# Designing a minibinder against a DUF3016 protein

A methionine on an exposed strand marked the middle of the site, with a lysine and an arginine to either side and a proline-rich stretch nearby. The target was a DUF3016 domain-containing protein from Piscinibacter, and the binder had 82 residues. All structures and binding effects below came from computational prediction, not laboratory measurement.

Target sequence: MNRIARQAGIGLLSAAALVAAQAGTVEVSYDPATAWADAGDTPGERTAAVESLAAALRALGPRLPGQDAVLRVQLLDVDLAGTLLPVGPTGKSMRVVRGGADWPRVRLSYTLSEGGRELRRGEEQLSDMAYLRNPNPAEPADPLLREKRLLTDWFEQRIVGAKAAP

Starting binder: EYIEVYLKEDDYQFVVSIDDESVSFWLFDKNGKLIFSLPFFKKDDPKELEAYLELNLIILEKNLSKEDAKAFIDFIKKEANQ

Predicted starting complex, target first:
């Protein structure tokens, strides 16, 4: 009863917008106690990085095909591109992107549902060993662009592309 | 032969990219908004590389000690030359 009344005020986000009723939803979770392979130098930086990747995934909701589609993703591990040097030449931490064995990697699990019915589930270990093929000055504005691209490419190929099979 | 370097401070982030053709410095605020960007193209005038690095040293010294800023610039200079 009380939960229903509070949800009616918030639940209009999912139902009250008649046009938005066709928008899909990407829900992202992760265990805050995860020992990430490399998500930054301090706990605050690691949380900010992982949450930024989660937000990028959540923003893909409108691109989900199907009525009332829900993609639930759990981030299991993150290894950011480059090498974290905790004490660089300035005495402060520094991230160096050079190539070699420093490509970005993300491990995740997911379920895809439509109308409450599970259509698919899986676990993925994503990586891009060729991540330096197209360096772009605009990319430094978002230090996580390569990881976001990795996630977006996965979404397009495995979630959207699988439904649009030729 | 390609390198990007990210040095994060409380209020700013410095990013340097180096490839075979250029050196570029970017300065971003704490929200990721670009404040300043200036590329240096290695083919244009090798003598101007030193002036370019000196400009960026001055910018770094606003947030780091002179010793630390010089250490970072010396690191970038070493990477830019080979």
């Amino acid at each position: 009863m009380n939960r229903i009344a509070r949800q009616a005020g918030i639940g209009l986000l999912s139902a009250a917008a008649l046009v938005a009723a066709q928008a899909g939803t990407v829900e992202v979770s992760y265990d805050p106690a995860t020992a990430w392979a490399d998500a930054g130098d301090t706990p605050g930086e690691r949380t900010a990085a992982v949450e930024s990747l989660a937000a990028a995934l959540r923003a893909l909701g409108p691109r989900l095909p199907g009525q009332d589609a829900v993609l639930r993703v759990q981030l299991l591990d993150v290894d950011l591109a480059g090498t974290l040097l905790p004490v660089g030449p300035t005495g402060k931490s520094m991230r160096v992107v050079r190539g070699g064995a420093d490509w970005p990697r993300v491990r995740l699990s997911y379920t895809l549902s439509e109308g409450g019915r599970e259509l698919r589930r899986g676990e993925e270990q994503l990586s891009d060993m060729a991540y330096l093929r197209n360096p772009n000055p605009a990319e430094p504005a978002d230090p996580l662009l390569r990881e976001k691209r990795l996630l977006t490419d996965w979404f397009e190929q495995r979630i959207v592309g699988a439904k649009a099979a030729p | 032969e390609y390198i990007e370097v990210y040095l994060k401070e409380d209020d700013y982030q410095f990013v340097v990219s180096i490839d075979d053709e250029s050196v570029s410095f970017w300065l971003f605020d704490k929200n990721g908004k670009l404040i300043f960007s200036l590329p240096f193209f290695k083919k244009d005038d090798p003598k101007e590389l030193e002036a370019y690095l000196e400009l960026n040293l001055i910018i770094l010294e606003k947030n780091l000690s002179k010793e630390d800023a010089k250490a970072f610039i010396d690191f970038i200079k070493k990477e830019a030359n080979q």

Mutated positions belong to the binder, and residues numbered above 82 belong to the target. Each candidate was built on the running best, initially the starting binder.

## The first strand and second helix

The first candidate changed V to S at position 5 and E to Y at position 79. V5 had rested against the target's M94, and E79 had formed a salt bridge with its R98. When both were introduced, predicted binding declined sharply. The model found no reliable arrangement, and either lost contact could have been responsible.

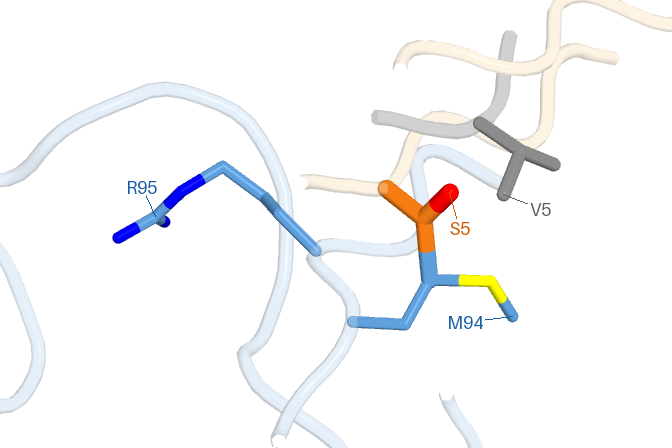
V to S at position 5, with the old side chain gray, the new one orange, and target M94 and R95 blue. These views use one predicted model apiece and draw its polar contacts as dashes; the text counts only contacts that most of the models share.

Next came K to N at position 33, which had no consistent contact, and D to E at position 68, which touched target T90. In their presence, predicted binding appeared enhanced, and both were carried forward. N33 stayed uninvolved, while E68 added a salt bridge to K92. Glutamate's longer reach was a plausible cause, though it was not tested alone.

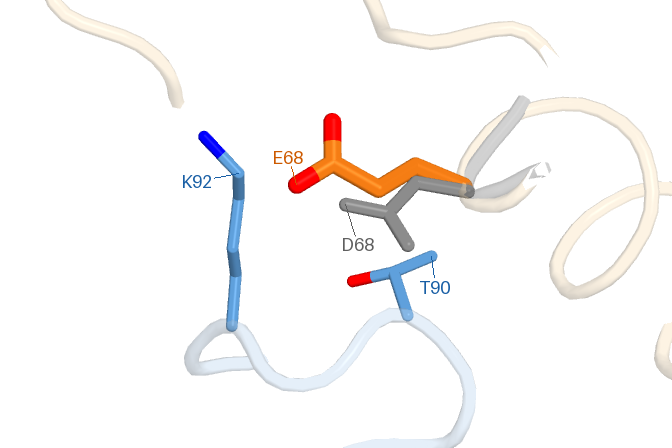
D to E at position 68, beside target T90 and K92.

Changing E to R at position 79 reversed the charge facing target R98. This variant was predicted to bind far worse. It had no dependable docking position, probably because an attraction had become a repulsion.

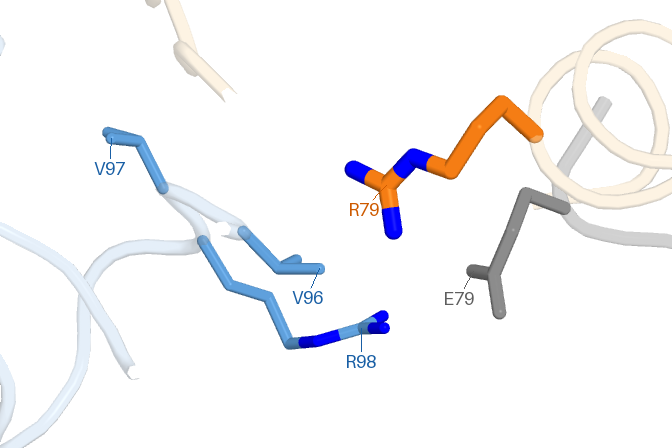
E to R at position 79, overlaid on the earlier design's pose, near target V96, V97 and R98.

Y to D at position 2 replaced a ring lying against target L132 and P135, while E to Q at position 79 neutralized the partner of R98. The thing to know about this pair is that it greatly weakened the predicted interaction. No convincing complex emerged, and the losses of ring and charge could not be separated.

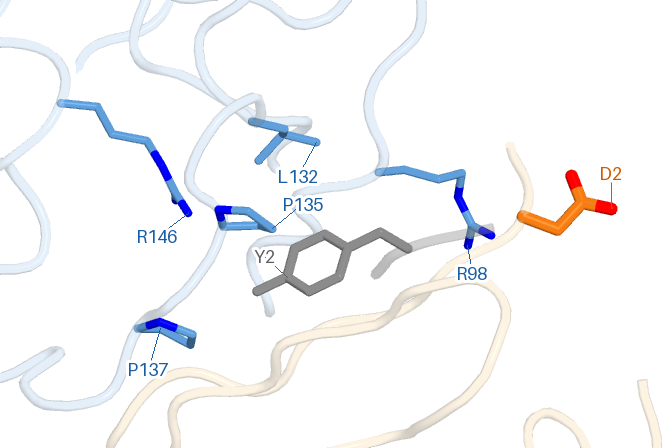
Y to D at position 2, overlaid on the earlier design's pose, near target L132, P135 and R146.

## The sheet and the flanking contacts

The next candidate combined S to E at position 17, which lacked a regular partner, with F to L at position 28, which touched target P140 and A141. In the prediction, it performed like the running best and was not kept. E17 grazed P135 and L28 lost its contacts, suggesting that the ring was dispensable in this pairing.

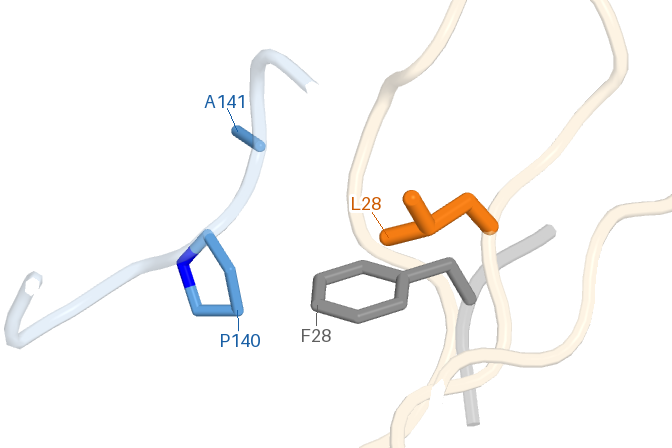
F to L at position 28, beside target P140 and A141.

E to K at position 1 altered a residue with no stable contact, and E to S at position 79 removed the acid paired with target R98. When these were introduced, computed binding fell steeply. The binder's placement became uncertain, with the missing salt bridge the likelier cause.

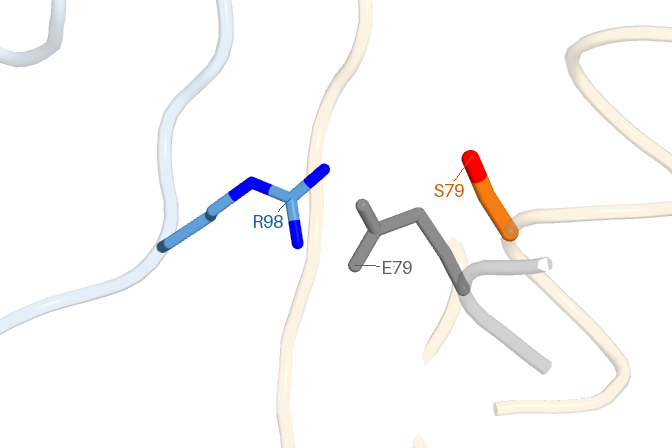
E to S at position 79, beside target R98.

V to R at position 5 came with Y to D at position 6. V5 had touched target M94, while Y6 had met P143 and paired its backbone with R95. In their presence, predicted binding appeared greatly diminished. No trustworthy pose remained, perhaps because charges suited these largely nonpolar contacts poorly.

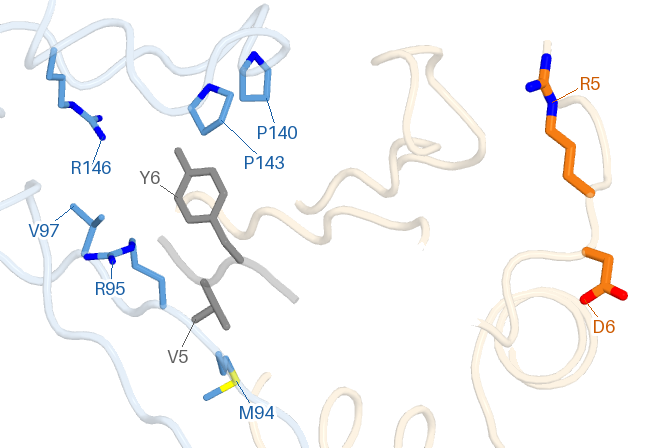
V to R at position 5 and Y to D at position 6, overlaid on the earlier design's pose, near target M94, R95 and P143.

F to S at position 72 removed a ring that lay against target T90 and M94. The variant was predicted to bind much worse. S72 only brushed V87 and M94. Binder Y6 and L7 gained contacts, but E9, F28 and F75 lost their packing against K92, P140 and P89, respectively. The ring probably helped seat the whole helix.

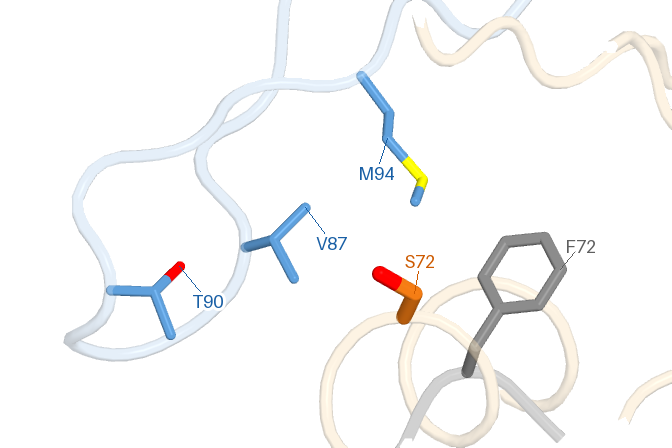
F to S at position 72, near target V87, T90 and M94.

L to F at position 64 enlarged a loop residue touching target K92. The thing to know here is that the predicted interaction stayed about the same, and the mutation was not retained. F64 made no lasting contact, while binder L7 reached T90. The original contact was probably peripheral.

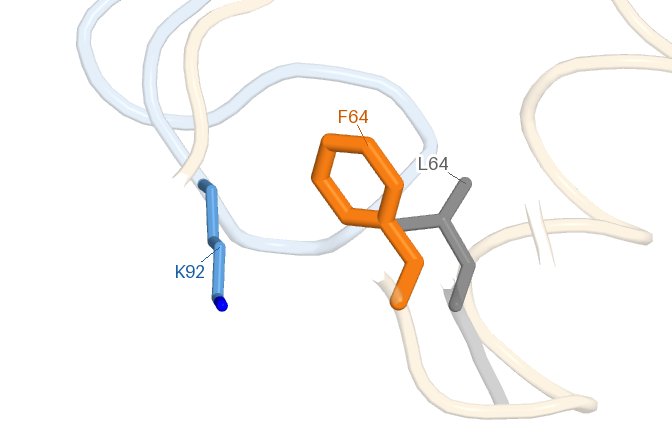
L to F at position 64, near target K92.

E to Q at position 4 was paired with F to Q at position 28. E4 had made a backbone bond to target V97 and a salt bridge to R146, and F28 had covered P140 and A141. By prediction, this candidate underperformed the running best. Q4 kept the backbone bond and hydrogen-bonded to R146, as did Y6, while Q28 touched only A141. Polar amides may have suited this proline-rich surface poorly, but neither was isolated.

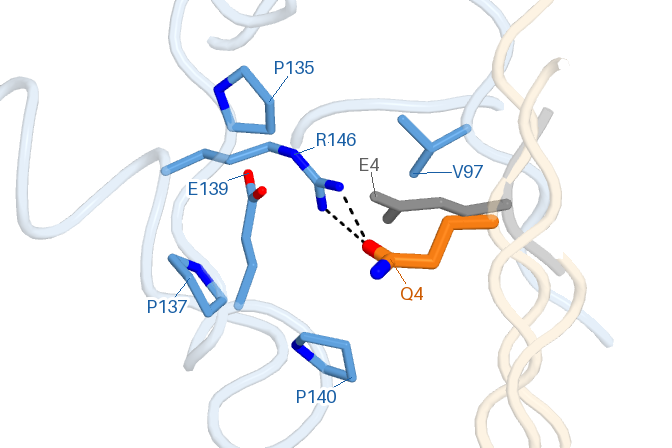
E to Q at position 4, near target V97, P140 and R146.

Y to W at position 2 and I to Q at position 3 replaced residues touching target L132 and P135, and V96, respectively. When they were introduced, modelled binding declined drastically. The complex could not be placed with confidence. Either tryptophan's bulk or glutamine's polarity might have disturbed the fit.

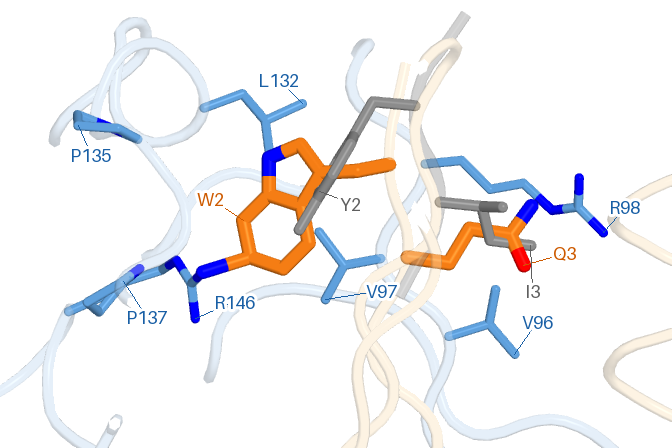
Y to W at position 2 and I to Q at position 3, near target V96, L132 and P135.

S to F at position 37 altered the binder's fourth strand, at a residue with no regular target contact. In its presence, predicted binding appeared enhanced, and it was carried forward. F37 made no regular contact either, so the contacts did not explain the gain.

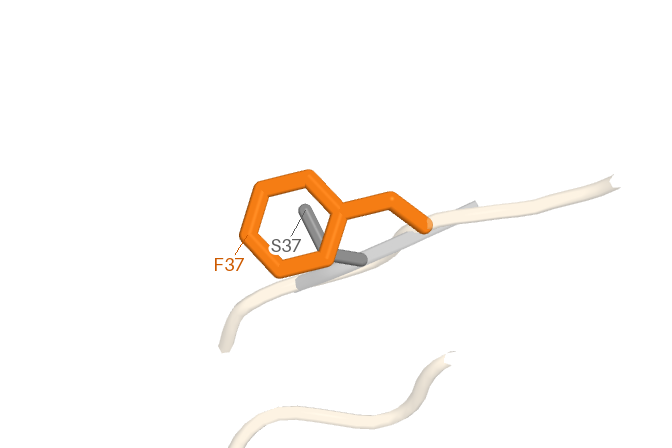
S to F at position 37, with no target residue close enough to be drawn.

## The paired strands and their surroundings

Y to D at position 2 returned alongside E to Y at position 79, replacing the residues that met target L132, P135 and R98. This variant was predicted to bind far worse. No credible pose was found, as with earlier candidates carrying either mutation.

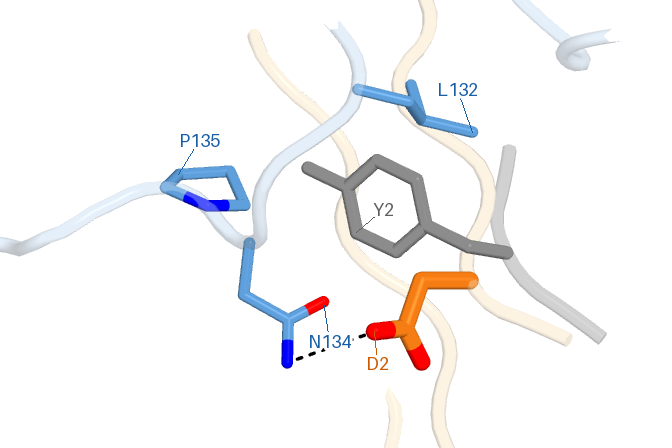
Y to D at position 2, near target L132, N134 and P135.

I to Y at position 3 came with E to D at position 9. I3 had touched target V96 and R98, and E9 had leaned on K92. The thing to know about these is that they strongly weakened the predicted interaction. Y3 kept only R98, D9 formed a salt bridge with K92, and binder V5 and A71 reached V96 and T90. The larger ring may have fitted badly, although the shorter acid could also have contributed.

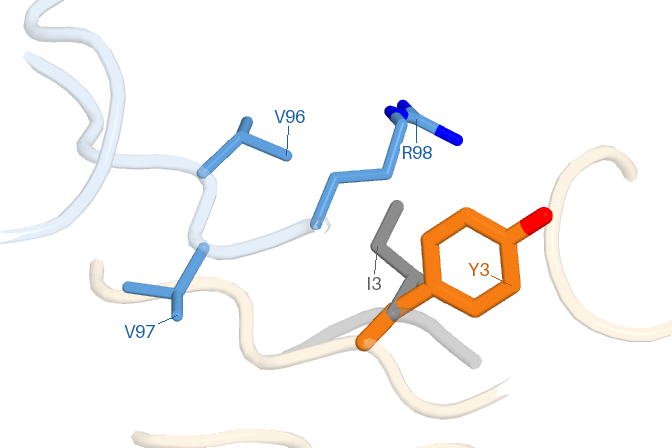
I to Y at position 3, beside target V96, V97 and R98.

E to M at position 4 was combined with S to K at position 17. E4 had met target V97 and formed a salt bridge with R146, whereas S17 had no steady partner. This candidate was predicted to outperform the running best, and both mutations were kept.

M4 preserved the backbone bond to V97 and lay against E139 and P140, while K17 skimmed P135. Binder Y2 and Y6 gained hydrogen bonds to E139, and Y6 reached P140, although I3 lost V96 and Y6 lost V97. Nonpolar packing and removal of an acid near E139 may have outweighed the lost salt bridge, but a role for K17 could not be excluded.

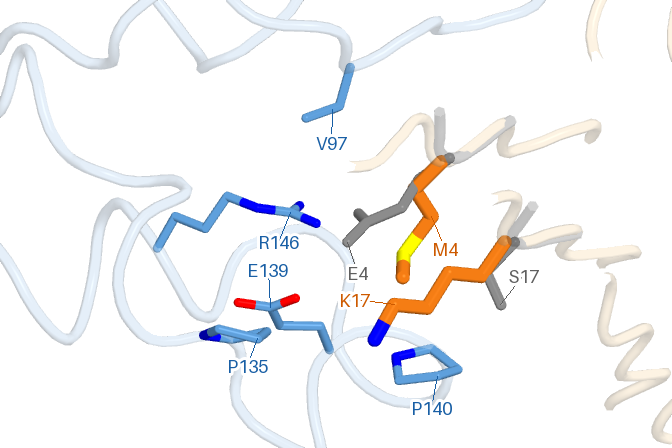
E to M at position 4 and S to K at position 17, near target V97, P135, E139, P140 and R146.

E to R at position 79 was then repeated, where E79 still paired with target R98. When it was introduced, predicted binding again declined sharply. The pose was unresolved, consistent with R98 favoring an acidic partner.

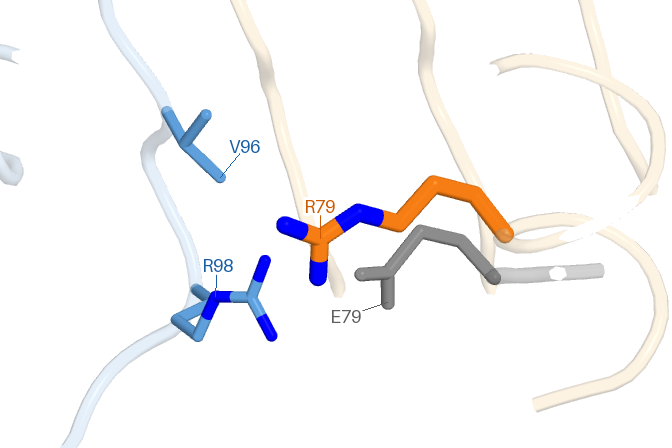
E to R at position 79, overlaid on the earlier design's pose, near target V96 and R98.

Y to F at position 2 came with Y to R at position 6. Both tyrosines had hydrogen-bonded to target E139 and R146. Y2 also touched L132 and P135, and Y6 touched P140 and P143 and paired with the R95 backbone. In the presence of these mutations, predicted binding appeared greatly diminished. F2 retained only L132 and R6 only P143, while binder E9 lost its K92 salt bridge and F75 lost V96. Tyrosine's combination of ring and hydroxyl probably mattered at one or both positions.

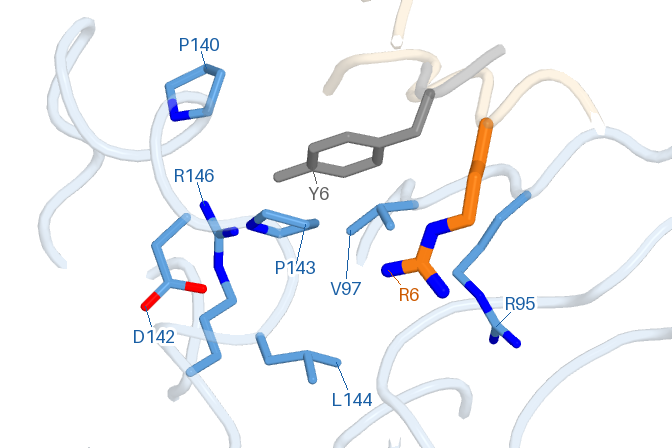
Y to R at position 6, near target R95, P140, P143 and R146.

## The whole interface

The best design overall carried M4, K17, N33, F37 and E68. It was predicted to bind far better than the starting binder, with a confidently modelled interface.

Final binder: EYIMVYLKEDDYQFVVKIDDESVSFWLFDKNGNLIFFLPFFKKDDPKELEAYLELNLIILEKNLSKEEAKAFIDFIKKEANQ

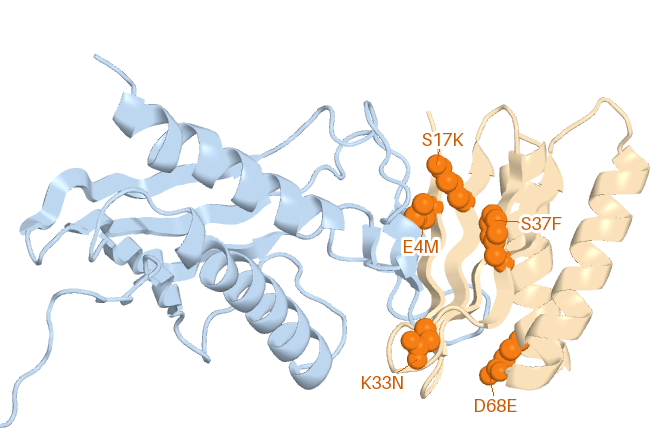
The final complex, with the target pale blue, the binder pale orange, and side chains that differ from the start as orange spheres.

The predictions favored a binder strand paired with the target's backbone at R95 and V97. Along it, they favored tyrosines at positions 2 and 6 for the prolines, E139 and R146, aliphatic residues at 3 and 5, and methionine at 4, tested only with K17. On the helix, F72 and F75 covered M94, and the bulk of F72 appeared important. Acids suited the target's basic residues, with E9 and E68 facing K92 and E79 facing R98.

The clearest changes to avoid were replacing E79 and shrinking F72 to serine. Paired mutations also argued against polar or charged replacements at positions 3, 5 and 6, and against losing Y2. Positions 28 and 64 appeared more tolerant of nonpolar substitutions.